# Nanobody substitutions against a VapC family toxin

The target was a bacterial VapC family toxin from a type II toxin-antitoxin system. Its site combined a largely nonpolar helical surface with an adjoining loop.

Target sequence: MEILLDTHVFLWYMAGDSRLSSSAKLYVDNRENIRYLSMASLWEIAIKYSYGRLTLMEPYETLIPRLLQANGINVLNMSVDHMSEVANLPFPSSTHRDPFDRLIIAQSRIEDIPVLSIDAKFDVYGIQRLW

Starting nanobody: QVQLVESGGGLVQAGGSLRLSCAASGSDFSYNAMGWYRQAPGKQRELVAAIDFIGSTKYADSVKGRFTISRDNAKNTVYLQMNSLKPGDTAVYYCNLLRRSGYGDYNYWGQGTQVTVSS

All structures and binding outcomes here were computed predictions, and none was measured. Numbering is sequential along each chain and follows no antibody scheme.

Initially, the binder's CDR1 lay along target loop residues Gly52 to Thr55, while CDR2 met target Leu11, Met14, Ala15, Leu56, Met57 and Leu63. Each variant was built from and compared with the incumbent, the best design so far.

## Ile54Pro

Ile54Pro made the modelled interaction far weaker. In CDR2, isoleucine had rested against target Met14 and Leu63; with proline, the binder could not be placed reliably. Proline's shorter reach or constrained backbone may have been responsible.

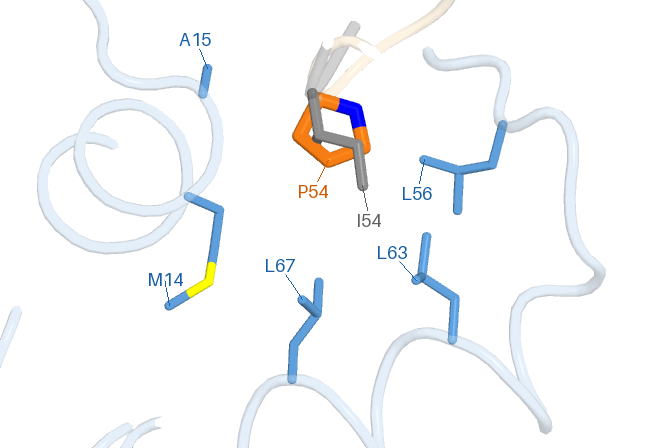
Ile54Pro overlaid on the earlier pose, with the old side chain gray, the new one orange and target Met14, Leu56 and Leu63 blue. The close-ups each come from a single predicted structure, whose polar contacts are dashed; some don't hold up in repeat predictions, and the text doesn't count them.

## Ile54Pro + Ser56Arg + Tyr103Leu

The predicted effect of Ile54Pro + Ser56Arg + Tyr103Leu was strongly negative. Binder Ser56 and Tyr103 had only grazed target Met57 and Tyr51, respectively. No dependable complex emerged, but proline alone had done the same, so little could be learned about its companions.

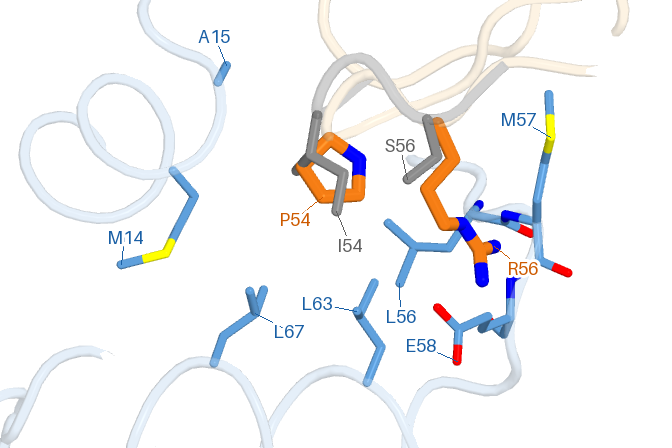
Ile54Pro and Ser56Arg overlaid on the earlier pose, near target Met14, Met57, Glu58 and Leu63.

## Ser56Gly

Ser56Gly was predicted to be harmless, without displacing the incumbent. Serine and glycine both just brushed target Met57, suggesting that this CDR2 side chain contributed little.

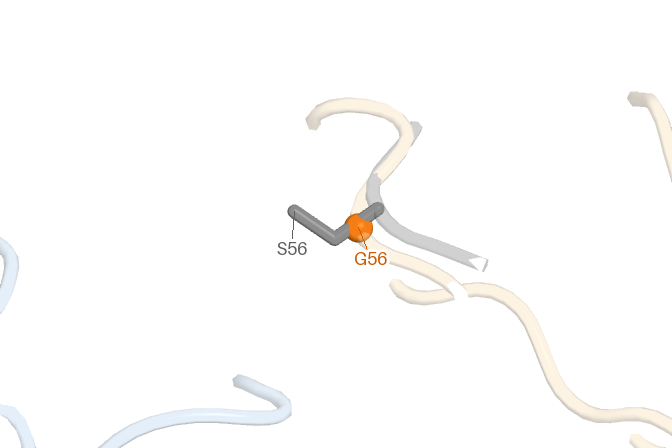
Ser56Gly, with no target residue near enough to be drawn.

## Ile54Phe

With Ile54Phe, the modelled interaction got stronger, and the variant became the incumbent. Phenylalanine kept the contacts with target Met14 and Leu63 and also reached Leu11, Ala15 and Leu56, probably filling this hydrophobic pocket more completely. Elsewhere, binder Ala50 came against target Met57.

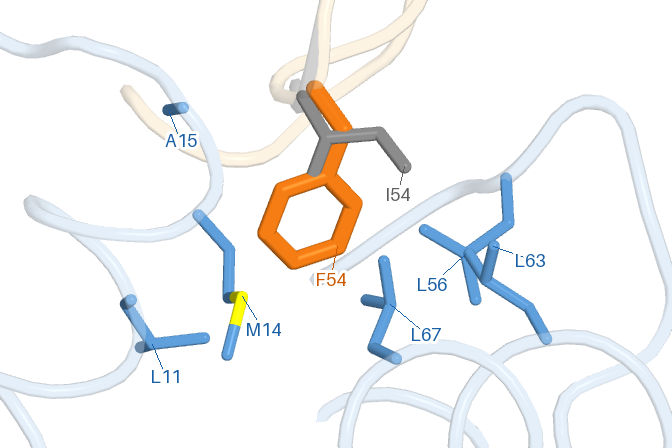
Ile54Phe among target Leu11, Met14, Ala15, Leu56, Leu63 and Leu67.

## Tyr31Ser

Tyr31Ser was predicted to be very harmful. This CDR1 tyrosine had hydrogen-bonded to target His8, lain against target Leu11, Lys48 and Leu54, and paired backbones with target Thr55. Serine left the binding mode uncertain. Since it could in principle make the same backbone bond, losing the ring was the likelier cause.

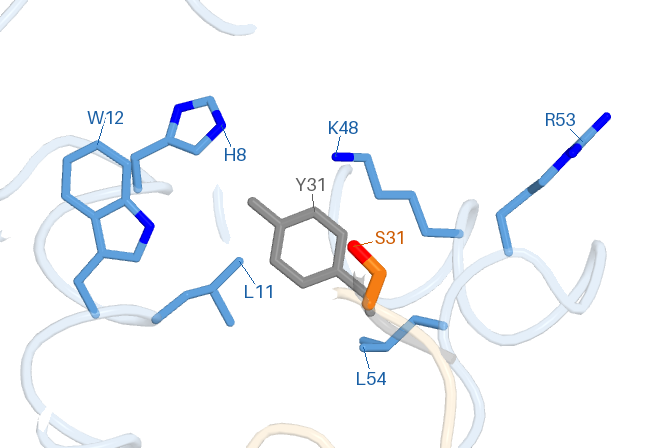
Tyr31Ser beside target His8, Leu11, Lys48 and Leu54.

## Tyr31Trp + Asp52Ser + Arg100Asn

Together, Tyr31Trp + Asp52Ser + Arg100Asn greatly weakened the modelled interaction, leaving no reliable placement. Binder Asp52 had touched target Leu56 and Met57 and hydrogen-bonded to the latter's backbone, while binder Arg100 had shared a backbone bond with target Gly52. Tryptophan may have been too bulky, or serine too short, but the effects could not be separated.

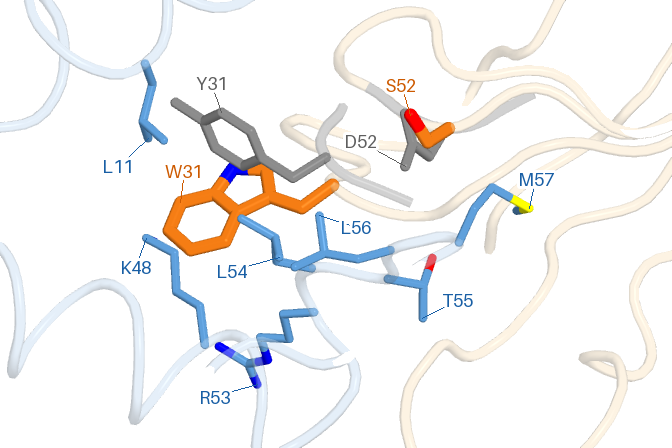
Tyr31Trp and Asp52Ser overlaid on the earlier pose, near target Leu11, Leu54, Thr55 and Met57.

## Phe53Tyr

Phe53Tyr had a positive predicted effect and joined Phe54 in the incumbent. The CDR2 ring stayed against target Leu11 and Ala15 and added a hydrogen bond to target Asp17, so a hydroxyl apparently suited this polar rim. Binder Asn32 and Leu98 gained contacts with target Thr55, while binder Ala33 lost its backbone bond there and binder Ala50 left target Met57.

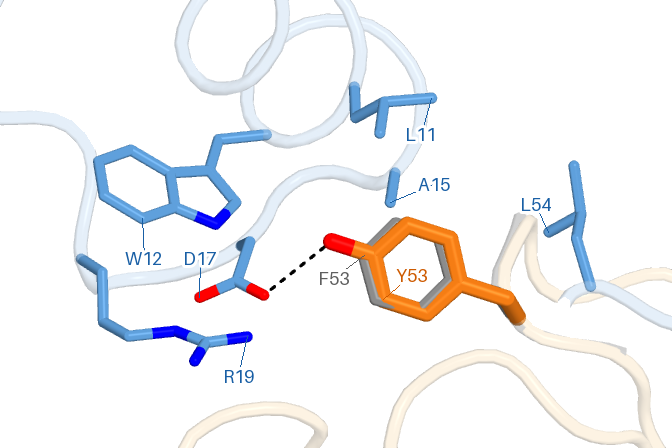
Phe53Tyr beside target Leu11, Ala15 and Asp17.

## Phe54Tyr

Phe54Tyr had a strongly negative predicted effect. Phenylalanine had been surrounded by target Leu11, Met14, Ala15, Leu56 and Leu63, whereas tyrosine gave no trustworthy arrangement. Unlike its neighbour at binder position 53, this hydroxyl probably faced burial without a hydrogen-bonding partner.

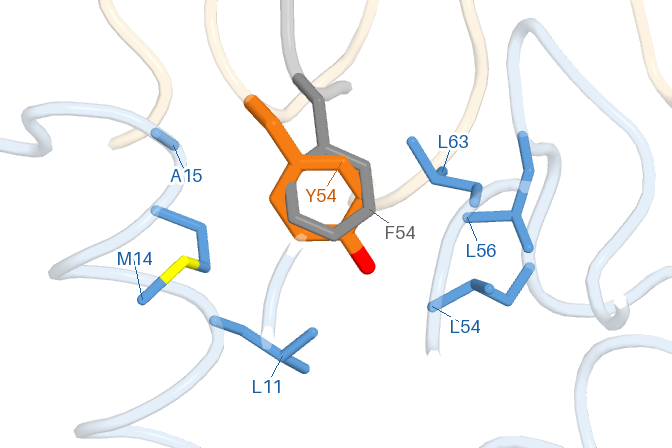
Phe54Tyr among target Leu11, Met14, Ala15, Leu56 and Leu63.

## Tyr31Phe + Asp52Pro + Leu98Lys

The modelled interaction got much weaker with Tyr31Phe + Asp52Pro + Leu98Lys, and the binder's position became uncertain. Proline removed the aspartate that had bonded to target Met57, and lysine put a charge where CDR3 Leu98 had met target Thr55. Either seemed more disruptive than removing the hydroxyl of binder Tyr31, although none was tested alone.

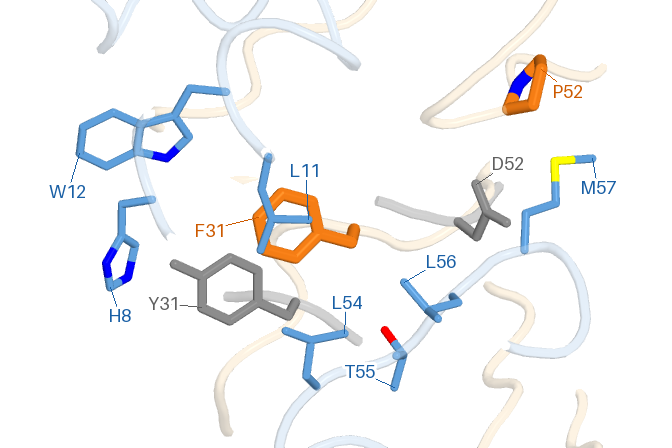
Tyr31Phe and Asp52Pro near target Leu11, Leu54, Thr55 and Met57.

## Tyr31Phe + Ala33Met + Thr57Ile

Tyr31Phe + Ala33Met + Thr57Ile was predicted to be helpful, and all three substitutions entered the incumbent. Binder Phe31 preserved tyrosine's contacts with target Leu11, Leu54 and Thr55, so the hydroxyl appeared dispensable. Where binder Ala33 had simply touched target Thr55, methionine also paired backbones with it and extended to target Leu56 and Met57. Binder Ile57 only skimmed target Met57.

Elsewhere, binder Phe29, Asn32 and Lys58 gained contacts, and binder Asp28 lost a salt bridge to target Arg53. Methionine's long nonpolar side chain was a plausible contributor, but no variant isolated it.

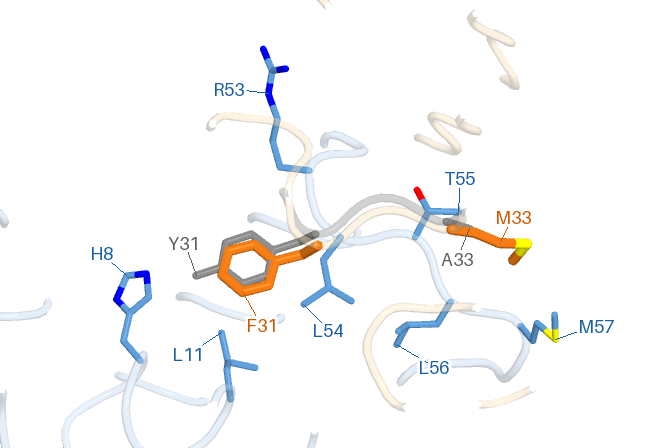
Tyr31Phe and Ala33Met near target Leu11, Leu54, Thr55, Leu56 and Met57.

## Arg100Ser

Arg100Ser left the modelled interaction essentially unchanged and was not kept. Serine retained both the backbone hydrogen bond and the packing with target Thr55, suggesting that this CDR3 position needed neither arginine's length nor its charge.

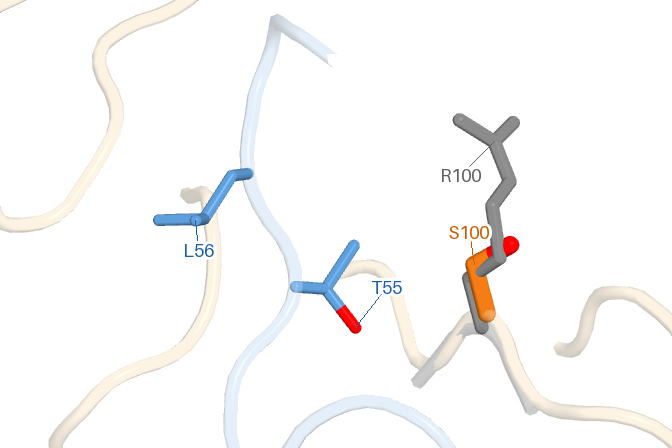
Arg100Ser beside target Thr55 and Leu56.

## Tyr53Ile

Tyr53Ile was predicted to be harmful. Isoleucine touched target Leu54 but gave up target Leu11, Ala15 and the hydrogen bond to Asp17. Binder Asp28, Phe29 and Asn32 also lost contacts, although binder Ser30 gained a bond to target Arg19. A short, branched side chain apparently could not span the surface that the ring had covered.

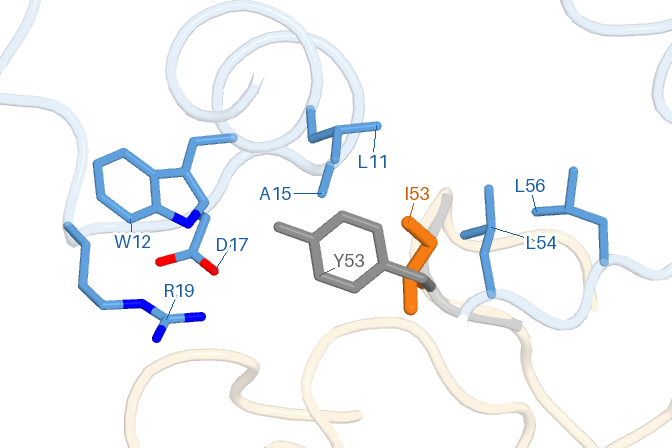
Tyr53Ile near target Leu11, Ala15, Asp17 and Leu54.

## Ser30Glu

The predicted effect of Ser30Glu was neutral, so the incumbent stood. Serine had made no consistent contact, while glutamate formed a salt bridge with target Arg19. Binder Asp28 also regained its bridge to target Arg53, but binder Phe29, Asn32 and Arg99 lost contacts. Those losses, or the cost of desolvating charges, may have cancelled the gains.

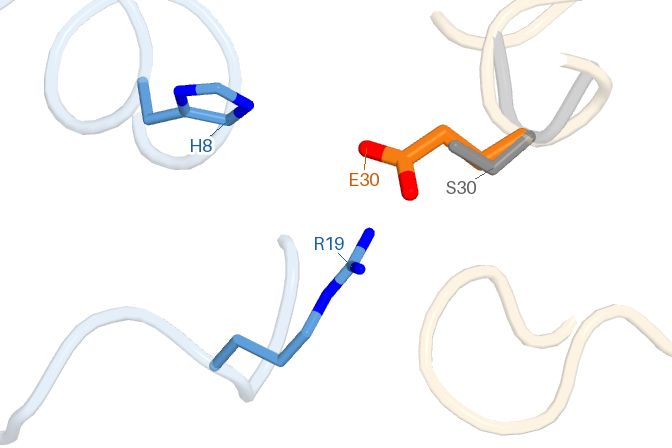
Ser30Glu beside target His8 and Arg19.

## Ser101Asp

Ser101Asp made little predicted difference and was not carried forward. Both residues lay against target Tyr51, and the new CDR3 charge found no evident partner. Binder Asn32 gained a contact, while binder Arg99 and Arg100 lost ground along the target loop.

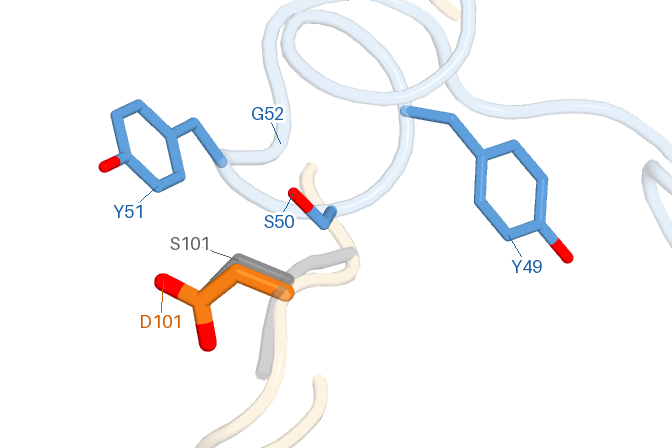
Ser101Asp near target Tyr49, Ser50, Tyr51 and Gly52.

## Asp52Glu

Asp52Glu weakened the modelled interaction. Glutamate touched target Met57 but lost aspartate's hydrogen bond to that backbone and its contact with target Leu56. The backbone pairing of binder Met33 with target Thr55 also disappeared. With charge unchanged, the extra methylene probably spoiled a close geometric fit.

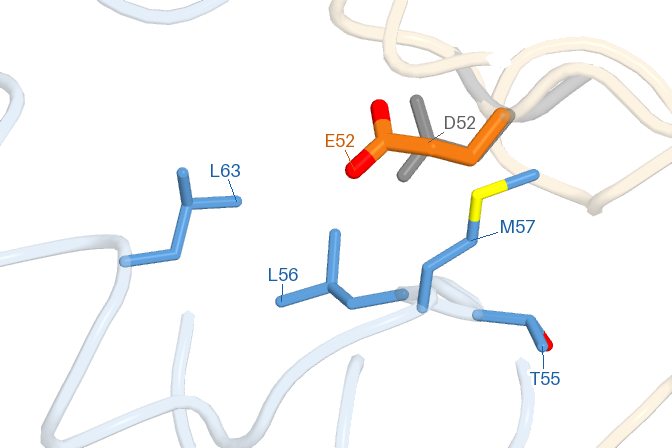
Asp52Glu beside target Thr55, Leu56, Met57 and Leu63.

## Phe29Gly + Ser56Asp + Leu98Pro

For Phe29Gly + Ser56Asp + Leu98Pro, the predicted effect was negative. Glycine gave up the ring's contact with target Arg53. Aspartate still met target Met57 but brought a like charge near target Glu58. Proline, which lacks an amide hydrogen, lost leucine's backbone bond to target Thr55 and hardly reached it. Any of these could have contributed.

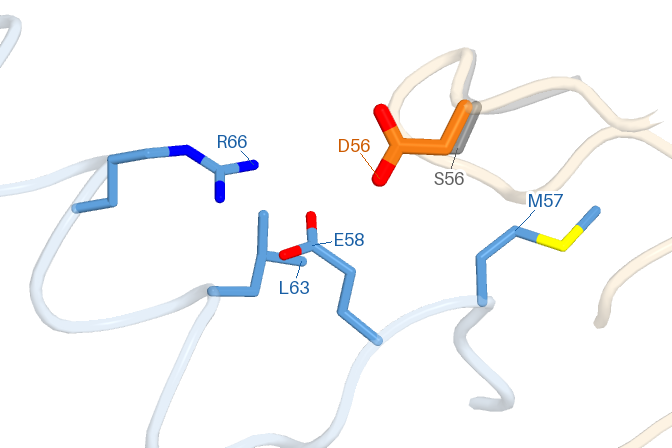
Ser56Asp near target Met57, Glu58, Leu63 and Arg66.

## Phe31Val + Lys58Trp + Ser101Thr

Phe31Val + Lys58Trp + Ser101Thr was predicted to be severely harmful, yielding no credible complex. Binder Phe31 had covered target Leu11 and Leu54, while binder Lys58 and Ser101 had met target Met57 and Tyr51, respectively. Loss of the ring echoed Tyr31Ser, though the accompanying substitutions left the cause open.

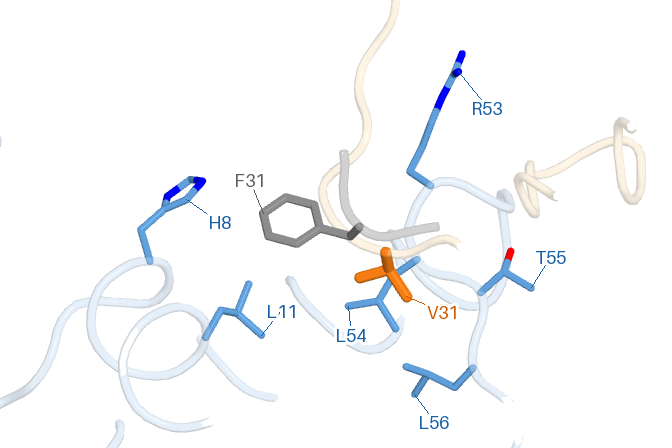
Phe31Val overlaid on the earlier pose, near target Leu11, Leu54 and Thr55.

## Tyr31Phe + Ala33Met + Phe53Tyr + Ile54Phe + Thr57Ile

The best design overall carried these five substitutions. Its modelled interaction was far stronger than that of the starting nanobody, and its interface was predicted with confidence.

Final sequence: QVQLVESGGGLVQAGGSLRLSCAASGSDFSFNMMGWYRQAPGKQRELVAAIDYFGSIKYADSVKGRFTISRDNAKNTVYLQMNSLKPGDTAVYYCNLLRRSGYGDYNYWGQGTQVTVSS

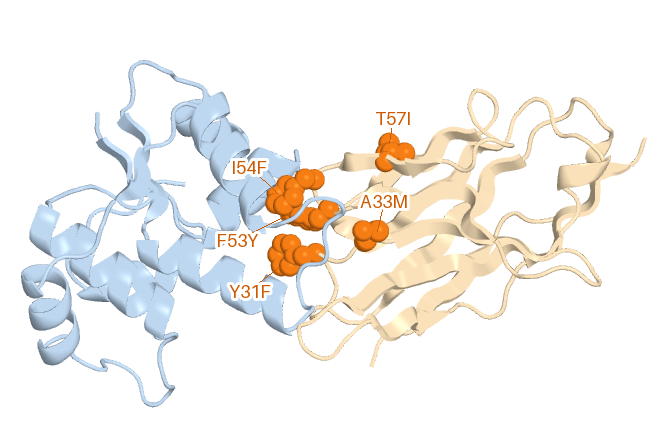
The final complex, with the target pale blue, the binder pale orange and side chains that differ from the start as orange spheres.

On the target's hydrophobic surface, the predictions favored aromatic binder residues: Phe54 in the pocket lined by target Leu11, Met14, Ala15, Leu56, Leu63 and Leu67; Tyr53 at the rim, reaching target Asp17; and phenylalanine or tyrosine at position 31, over target Leu11 and Leu54.

Along the target loop, they favored backbone hydrogen bonds from binder positions 31, 33, 98 and 100 to target Thr55, and a short aspartate at binder position 52 bonding to the backbone of target Met57. Binder Met33 fitted there as part of a combined change. Binder positions 30, 56, 100 and 101 tolerated the single substitutions tried, without predicted gain even from a new salt bridge.

The predictions argued against proline or tyrosine at binder position 54, removing the ring at 31 or 53, and lengthening the acid at 52. More tentatively, since the evidence came from combinations, they disfavored tryptophan at 31, serine or proline at 52, proline or lysine at 98, and a negative charge at 56 beside target Glu58.